Side-chain replacements in a minibinder against a DinB-like protein

The starting design is an 86-residue helical minibinder that lays its second and third helices across a mostly helical face of its target, a DinB-like domain-containing protein from Gemmataceae. All structures and binding effects here come from computation, not measurement.

Target: MIASRIDAFLTRMQFARMYTLRILETIDPGDWFRVPPAGVTHVAWQVGHLAFAEFRLILERLCGHSPGDSIGFPAEFITWFGRDSIASADAASYPDVATIRAVFDGVHSATLREIRHCSESDLDLPPLSPHPICQTRAEVLDWASAHEMLHAGQIGLLRRQLGAKPIW

Starting design: RKKKVKKIKDILDSEFDDLGEEADSGFDKGDLKLIKEAFEESLDEFIEFEPEDEEFFEKNLENFLYPFLTVIKMLKKYFLKKKKKK

This is the structural model for those sequences.
Amino acid sequence: MIASRIDAFLTRMQFARMYTLRILETIDPGDWFRVPPAGVTHVAWQVGHLAFAEFRLILERLCGHSPGDSIGFPAEFITWFGRDSIASADAASYPDVATIRAVFDGVHSATLREIRHCSESDLDLPPLSPHPICQTRAEVLDWASAHEMLHAGQIGLLRRQLGAKPIW
Amino acid sequence: RKKKVKKIKDILDSEFDDLGEEADSGFDKGDLKLIKEAFEESLDEFIEFEPEDEEFFEKNLENFLYPFLTVIKMLKKYFLKKKKKK
């Protein structure tokens, strides 16, 4: 089969996002900042972190974008939702749900647009900046959908811990 | 579909047991448990996805599983790299 690697990456990234969105639509926006008993995270952090990670892994590391450029990824998302951040139950310390969701959606749309223009021959080149584990751009793209599925599972766990009903 | 899911869970148990033997700290082993728990939750939810359409399930199972296999691959690389630091 001759389907491009780009098409495969797009399919898996779109599937992962569809899966995340189906879980999110069952969660009350008023619960996005709730941390379950003995928990360390909340839905808002997970969504903001997915936006942060997609921007860092793809738009920055593969495409050369920076926070605050035309993509519209706010630099404050690094502080709120970055790798070293801690989810706070104080909703007032964050932007509102609609703002987090808009960045999450916008980063994804931009990511798909950028990936559609990638050259097949470039996929075996290293990323523009080193990744601790991924040695090629193709590996970064594989990791991007895997990372989303991991966090989608964590959102599913949060959803159950907060008492939401099963998706079906 | 439940038989296939149980087989997948048994494979995941084995892969995470192997990863746990490579982990050299209680923190790393705690992280592995959380990751495994998230995979199992995702799998349980996926089996309820389009419950009357087995063709959908069979077609999309690979797209669903590939990311988790990628996570396992990346964790193996991470622990191998961590061992070399010692």
């Amino acid at each position: 089969m001759i389907a491009s690697r780009i098409d495969a990456f797009l399919t898996r990234m779109q599937f992962a996002r569809m899966y995340t969105l189906r879980i999110l639509e069952t969660i009350d926006p008023g619960d996005w900042f709730r941390v379950p008993p003995a928990g360390v995270t909340h839905v808002a952090w997970q969504v903001g972190h997915l936006a942060f990670a997609e921007f860092r892994l793809i738009l920055e590391r593969l495409c050369g974008h920076s926070p605050g450029d035309s993509i519209g990824f706010p630099a404050e998302f690094i502080t709120w939702f970055g790798r070293d951040s801690i989810a706070s139950a104080d909703a007032a310390s964050y932007p509102d749900v609609a703002t987090i969701r808009a960045v999450f959606d916008g980063v994804h749309s931009a990511t798909l647009r950028e990936i559609r223009h990638c050259s097949e021959s470039d996929l075996d080149l290293p990323p523009l900046s080193p990744h601790p584990i991924c040695q090629t751009r193709a590996e970064v793209l594989d990791w991007a959908s895997a990372h989303e599925m991991l966090h989608a599972g964590q959102i599913g766990l949060l959803r159950r811990q907060l008492g939401a009903k099963p998706i079906w | 579909r439940k038989k296939k899911v149980k087989k997948i869970k048994d494979i995941l148990d084995s892969e995470f047991d192997d990863l746990g033997e490579e982990a050299d700290s209680g923190f790393d082993k705690g992280d592995l448990k959380l990751i495994k728990e998230a995979f199992e939750e995702s799998l349980d939810e996926f089996i309820e996805f389009e419950p009357e359409d087995e063709e959908f399930f069979e077609k999309n199972l690979e797209n669903f599983l590939y990311p988790f296999l990628t996570v396992i691959k990346m964790l193996k690389k991470y622990f191998l790299k961590k061992k070399k630091k010692k």

The binder's helix 2 runs over the target's Leu150, Gly153, Leu157 and Tyr19, with a salt bridge to Arg160, and the following loop reaches Met18, Arg22 and Trp168. Helix 3 stretches from the target's Phe15 across Met149, Ala146 and Trp143 to the loop bearing Ile133. In each replacement below, the number is a binder position.

1. The first candidate is F46I, in helix 2, where the phenylalanine only grazes the target's Phe15 and Tyr19. Where this replacement is made, predicted affinity is preserved. Ile46 finds no lasting partner, suggesting that the ring contributes little here. The starting design remains the running best.

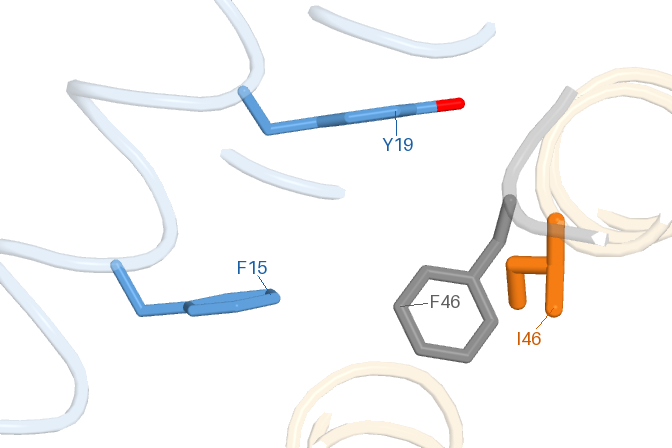
F46I beside the target's Phe15 and Tyr19, with the old side chain gray, the new one orange and target residues blue. Throughout, dashed lines are the polar contacts of just the one model drawn; the text goes by what most predictions agree on, which may be fewer bonds.

2. Next comes E41W+E45M+E48R+P51F. In helix 2, Glu41 pairs with the target's Arg160, Glu45 skims the surface around Tyr19 and Arg159, and Glu48 touches Trp168; Pro51, in the loop, has no regular partner. It would seem that this set leaves predicted affinity lower, and it is dropped. The candidate cannot be placed reliably, so its contacts are unknown. Removing acids beside an arginine-rich patch is a plausible cause, but no single replacement can be blamed.

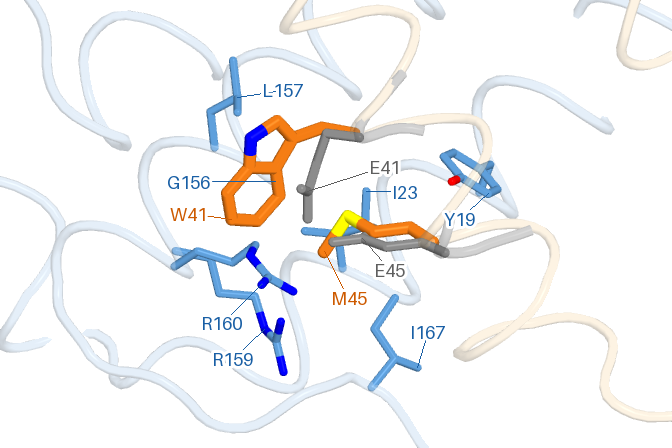
E41W and E45M, overlaid on the earlier design's pose, near the target's Tyr19, Arg159 and Arg160.

3. F49L changes a loop residue resting against the target's Met18, Arg22 and Trp168. The variant shows essentially unchanged binding in the prediction and is not kept. Leu49 holds on to Arg22 and trades the others for Tyr19, apparently an even exchange.

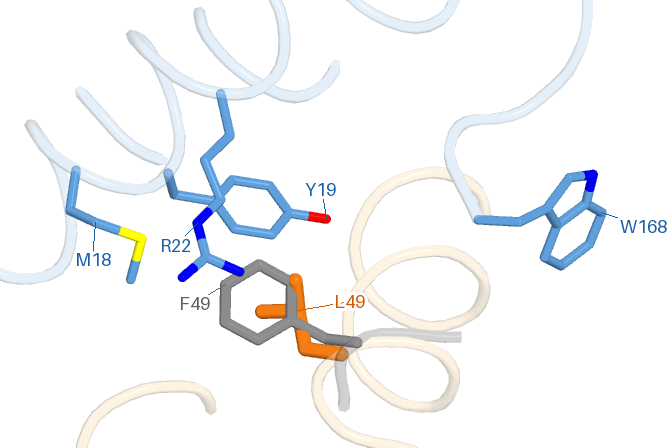
F49L with the target's Met18, Tyr19, Arg22 and Trp168.

4. E48A shortens the helix 2 glutamate that touches the target's Trp168. With this replacement, modelled affinity holds steady. Ala48 still meets Trp168 and adds Ile167, so the carboxylate seems dispensable in this setting. The running best stays as it is.

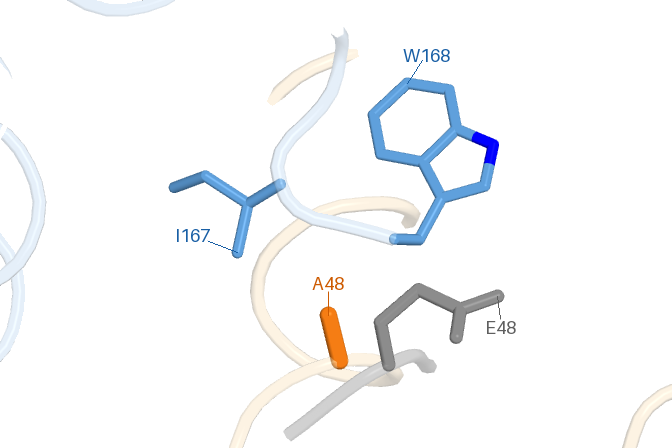
E48A beside the target's Ile167 and Trp168.

5. S42I replaces a helix 2 serine that lies against the target's Tyr19 and hydrogen-bonds to it through the backbone. This appears to leave predicted affinity higher. Ile42 gives up that bond but spans Tyr19, Met149 and Gly153, while the binder's Glu48 gains a salt bridge to Arg160. A branched hydrocarbon probably fills this greasy space better than a small hydroxyl does. The candidate becomes the running best.

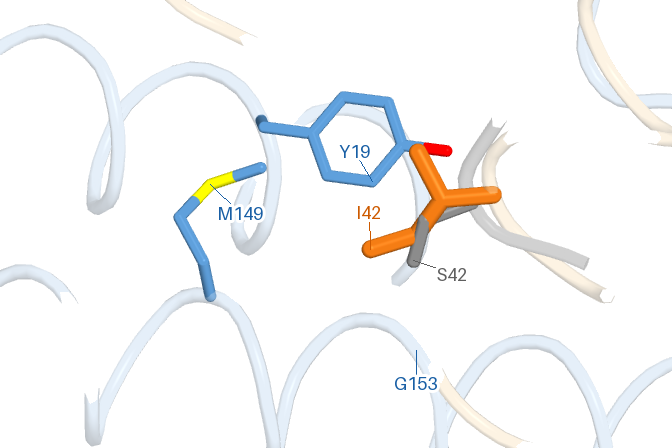
S42I among the target's Tyr19, Met149 and Gly153.

6. M74F alters helix 3 where methionine nestles against the target's Ile133, Cys134 and Trp143. The variant shows about the same computed binding and is not adopted. Phe74 has the same neighbours, so either hydrophobic shape seems to serve.

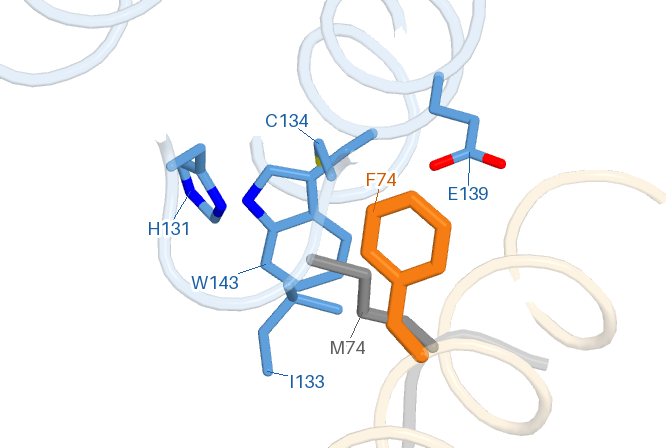
M74F with the target's Ile133, Cys134 and Trp143.

7. P67H exchanges a proline within helix 3 that contacts the target's Ala146 and Met149. Where it is made, predicted affinity climbs sharply. His67 keeps both partners, extends to Arg12 and Phe15, and hydrogen-bonds to Ser145. The imidazole likely suits a site offering both nonpolar surface and a hydroxyl, and removing proline may also steady the helix. This is the new running best.

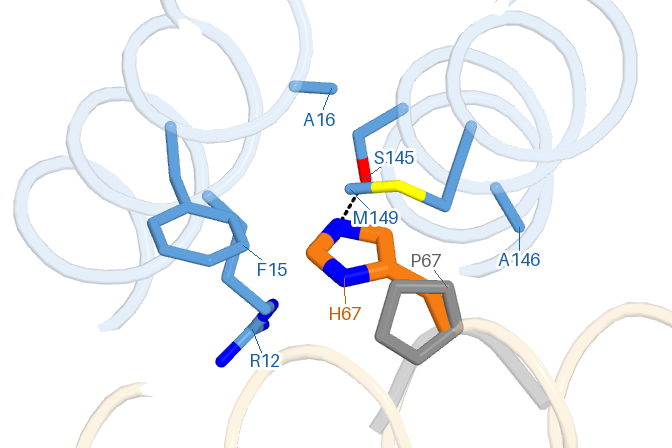
P67H among the target's Arg12, Phe15, Ser145, Ala146 and Met149.

8. A38L enlarges a helix 2 alanine sitting against the target's Gly153 and Gln154. It would seem to leave modelled affinity lower, and is discarded. Leu38 touches only Gly153, while the binder's Glu41 loses Gly156 and Leu157, and its Ile42 loses Met149. The helices approach closely over glycine, and the extra bulk probably props them apart.

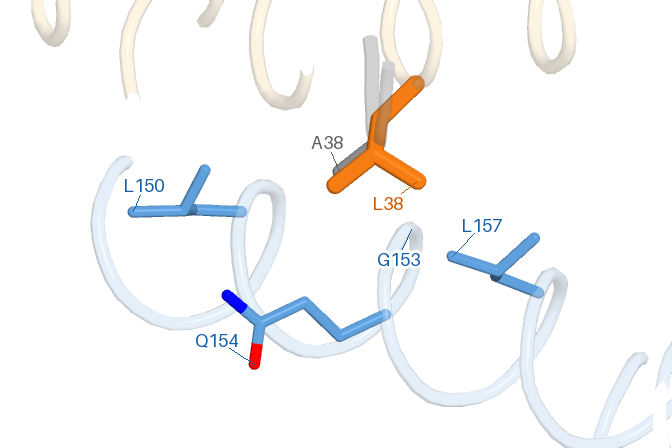
A38L facing the target's Leu150, Gly153, Gln154 and Leu157.

9. F46V+F49H+N63M+K77R spans both interface helices and the loop. Phe46 and Phe49 now lean on the target's Trp168, Asn63 touches Phe15, and Lys77 lies against Ile133 while pairing with Glu139. The variant shows improved predicted binding, and all its replacements enter the running best. Val46 meets Tyr19; His49 contacts Met18 and Arg22 and hydrogen-bonds to Tyr19; Met63 covers Thr11, Arg12 and Phe15. Arg77 keeps the salt bridge and adds a hydrogen bond to the Ile133 backbone. The binder's Glu41 and Glu45 also gain salt bridges to Arg159 and Arg22, respectively. Closer engagement of the target helix carrying Tyr19 may explain the gain, though the credit cannot be divided.

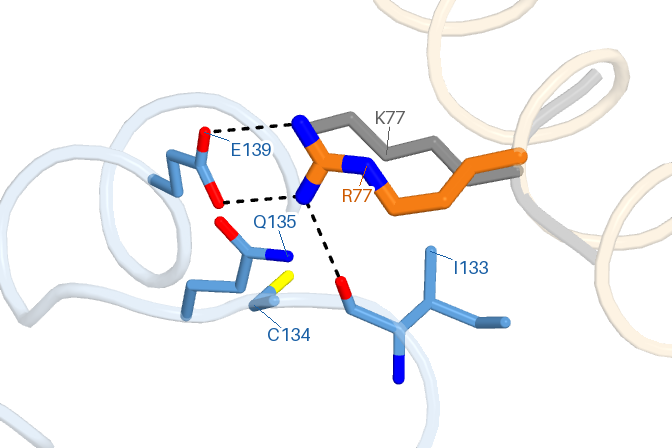
K77R with the target's Ile133, Cys134, Gln135 and Glu139.

10. In I35L+F64H+T70Y+K73N, the helix 2 isoleucine being replaced touches the target's Leu150. On helix 3, Phe64 brushes Phe15 and Met149, Thr70 lies over Asp142 and Ala146, and Lys73 pairs with Glu139. With these replacements, predicted affinity falls steeply, so none is kept. Leu35 retains Leu150, His64 meets Phe15, Tyr19 and Met149, and Tyr70 hydrogen-bonds to the Glu139 backbone. However, Asn73 loses the salt bridge, and the binder's Val46 and His49 let go of Tyr19 and Met18, respectively. Bulk at 70 or polarity at 64 could be unseating the binder, but this candidate cannot tell us which.

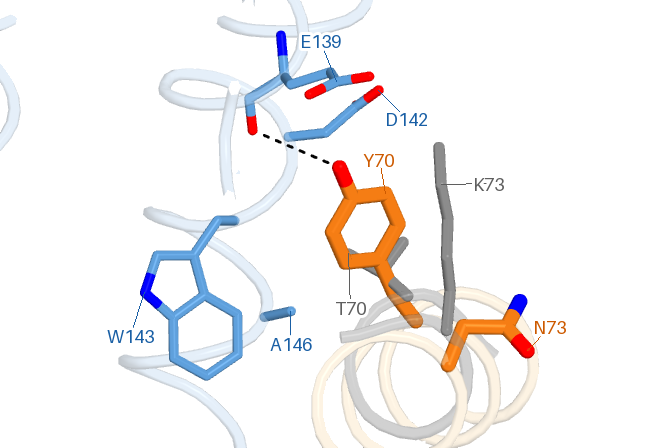
T70Y and K73N beside the target's Glu139, Asp142, Trp143 and Ala146.

11. I35D puts an acid in place of the isoleucine that contacts the target's Leu150. This seems to leave computed affinity lower, and it is set aside. Asp35 loses Leu150 and only skims Leu157; a short, charged side chain is presumably a poor partner for these leucines.

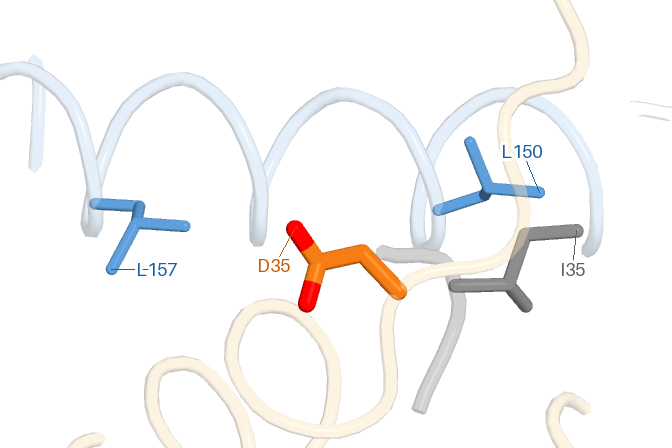
I35D near the target's Leu150 and Leu157.

12. F64D replaces the helix 3 ring that lightly touches the target's Phe15 and Met149. The variant shows greatly reduced predicted binding and is rejected. Asp64 makes the same faint contacts, which alone do not explain the drop. Elsewhere, the binder's His49 loses Met18 and its hydrogen bond to Tyr19, and Glu45 loses Ile23. Phe64 may support the binder's own packing or resist burial less than a charge does, which would also fit the earlier candidate containing F64H.

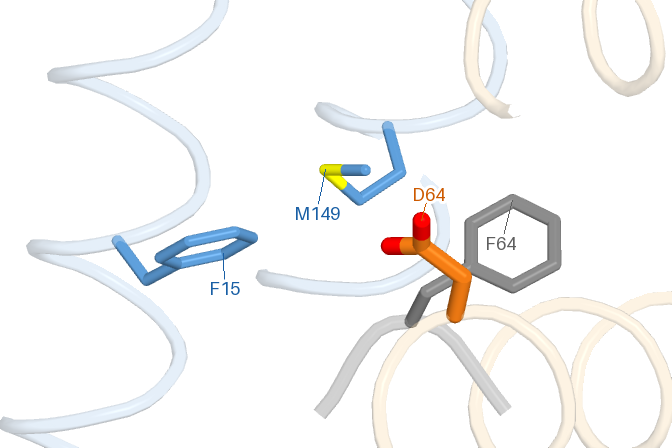
F64D beside the target's Phe15 and Met149.

13. K73N, now on its own, removes the lysine paired with the target's Glu139. Where it is made, modelled affinity is preserved, and the running best stands. Asn73 has no persistent partner, yet the binder's Arg77 still bridges to Glu139, perhaps making the lysine redundant. This replacement alone therefore does not account for the drop in candidate 10.

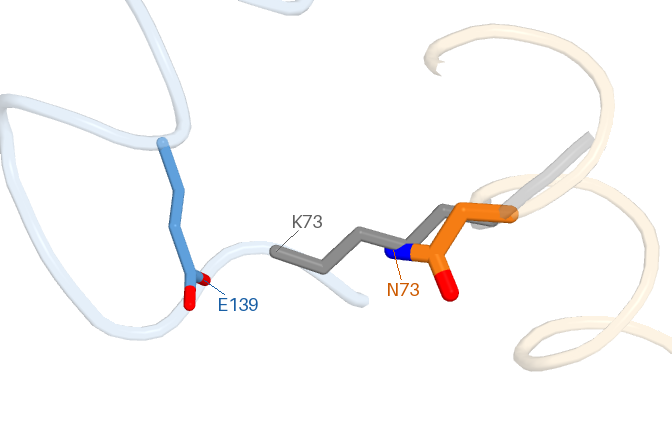
K73N near the target's Glu139.

14. I35M returns to the isoleucine against the target's Leu150. It would seem to leave predicted affinity where it was, and is not carried forward. Met35 keeps the contact that aspartate loses, suggesting that nonpolar character matters here more than exact shape.

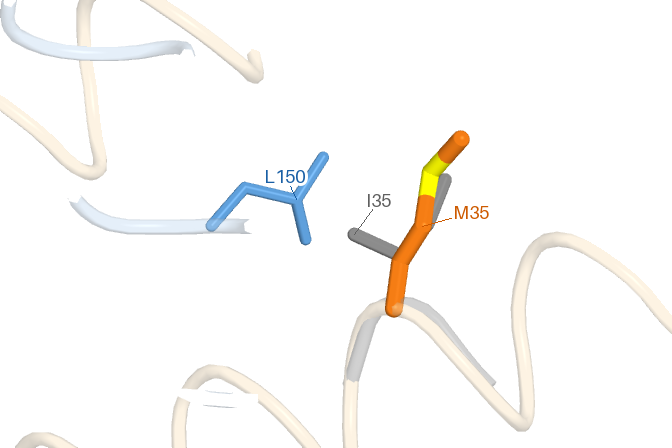
I35M against the target's Leu150.

15. The next candidate is E45H+N60H+H67F+T70K. Glu45 forms salt bridges with the target's Arg22 and Arg159, Asn60 hydrogen-bonds to Tyr19, His67 hydrogen-bonds to Ser145 and the Arg12 backbone, and Thr70 rests on Asp142 and Ala146. The variant shows much weaker computed binding and is dropped. His45 and His60 still touch Tyr19 and Phe15, respectively, and Phe67 has the histidine's neighbours, but all those polar links are gone. A new salt bridge from Lys70 to Asp142 evidently does not compensate. The lost polar network is a likely cause, though no replacement is isolated.

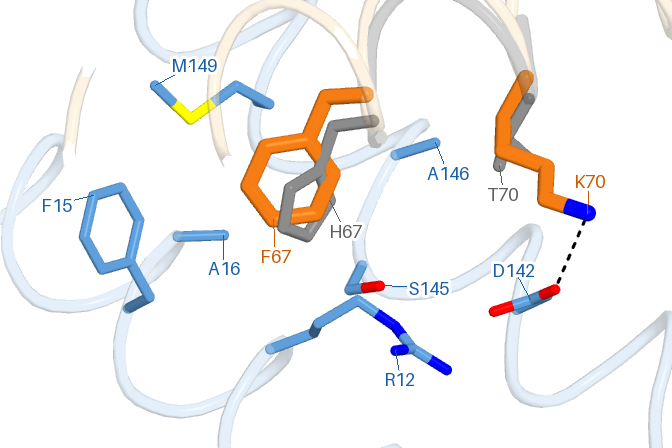
H67F and T70K with the target's Arg12, Phe15, Asp142, Ser145 and Ala146.

16. E41P replaces the helix 2 glutamate that lies over the target's Gly156 and Leu157 and pairs with Arg159 and Arg160. Here predicted affinity slips, and the running best is unchanged. Pro41 touches Gly156, Leu157 and Arg160 but cannot form salt bridges, although the binder's Asp44 picks one up with Arg160. Its Ile35 also loses Leu150, so both the missing charge and a distorted helix may contribute.

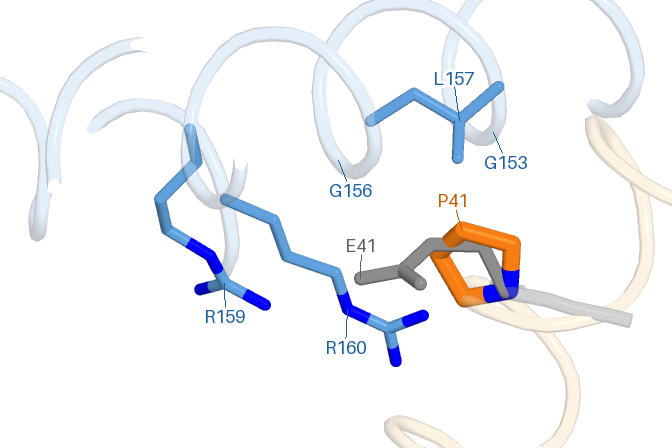
E41P beside the target's Gly156, Leu157, Arg159 and Arg160.

17. K2E+I35D+H49Y+M74F includes a helix 1 lysine with no regular target partner. Ile35 touches the target's Leu150, His49 hydrogen-bonds to Tyr19, and Met74 sits against Ile133, Cys134, Glu139 and Trp143. The combination appears to leave modelled affinity lower and is not retained. Glu2 stays clear of the target, Phe74 keeps the methionine's partners, Tyr49 keeps its packing without the hydrogen bond, and Asp35 again loses Leu150. Since I35D is unfavorable alone, it is the likeliest cause.

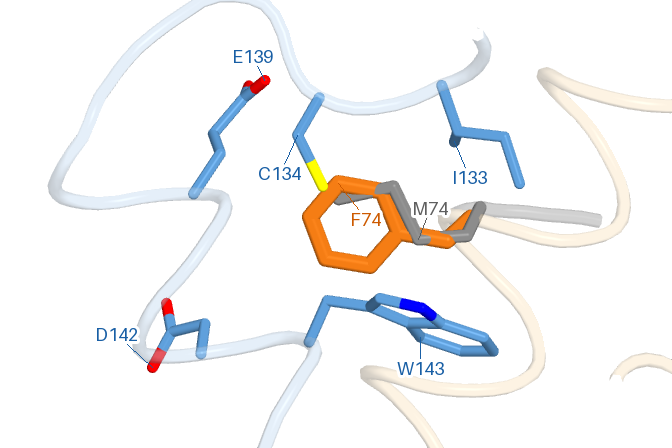
M74F among the target's Ile133, Cys134, Glu139 and Trp143.

The best design overall is candidate 9, which carries S42I+F46V+F49H+N63M+P67H+K77R. It is predicted to bind far better than the starting design, with a confidently modelled interface.

Final design: RKKKVKKIKDILDSEFDDLGEEADSGFDKGDLKLIKEAFEEILDEVIEHEPEDEEFFEKNLEMFLYHFLTVIKMLKRYFLKKKKKK

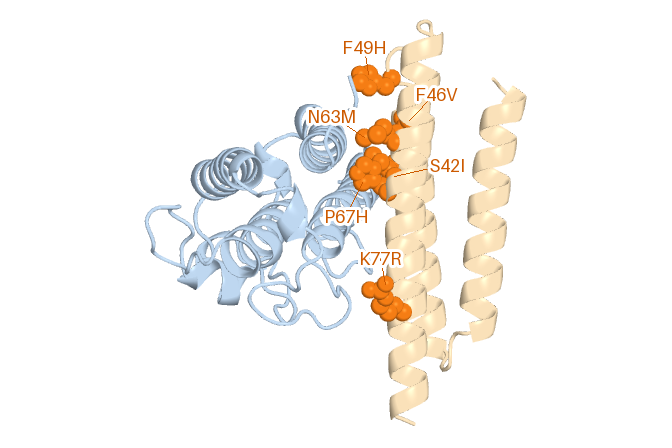
The whole final complex, with the target pale blue, the binder pale orange and side chains that differ from the start as orange spheres.

For this target, the predictions favor a nonpolar centre with well-placed polar partners. The clearest gains come from histidine at binder position 67, bonding to the target's Ser145, and isoleucine at 42, against Tyr19 and Met149. They also favor a small residue at 38 opposite Gly153, hydrophobic side chains at 35 by Leu150 and at 74 by Ile133 and Trp143, and phenylalanine at 64 despite its light contact. Glutamates at 41 and 45 complement the target's Arg22, Arg159 and Arg160, though the evidence for 45 comes only from combinations. Val46, His49, Met63 and Arg77 are favored as a group, while the binder's Lys73 appears expendable.

The changes to avoid, by these predictions, are aspartate at 35 or 64, bulk at 38, proline at 41, and combinations that strip away the polar links made by positions 45, 60 and 67.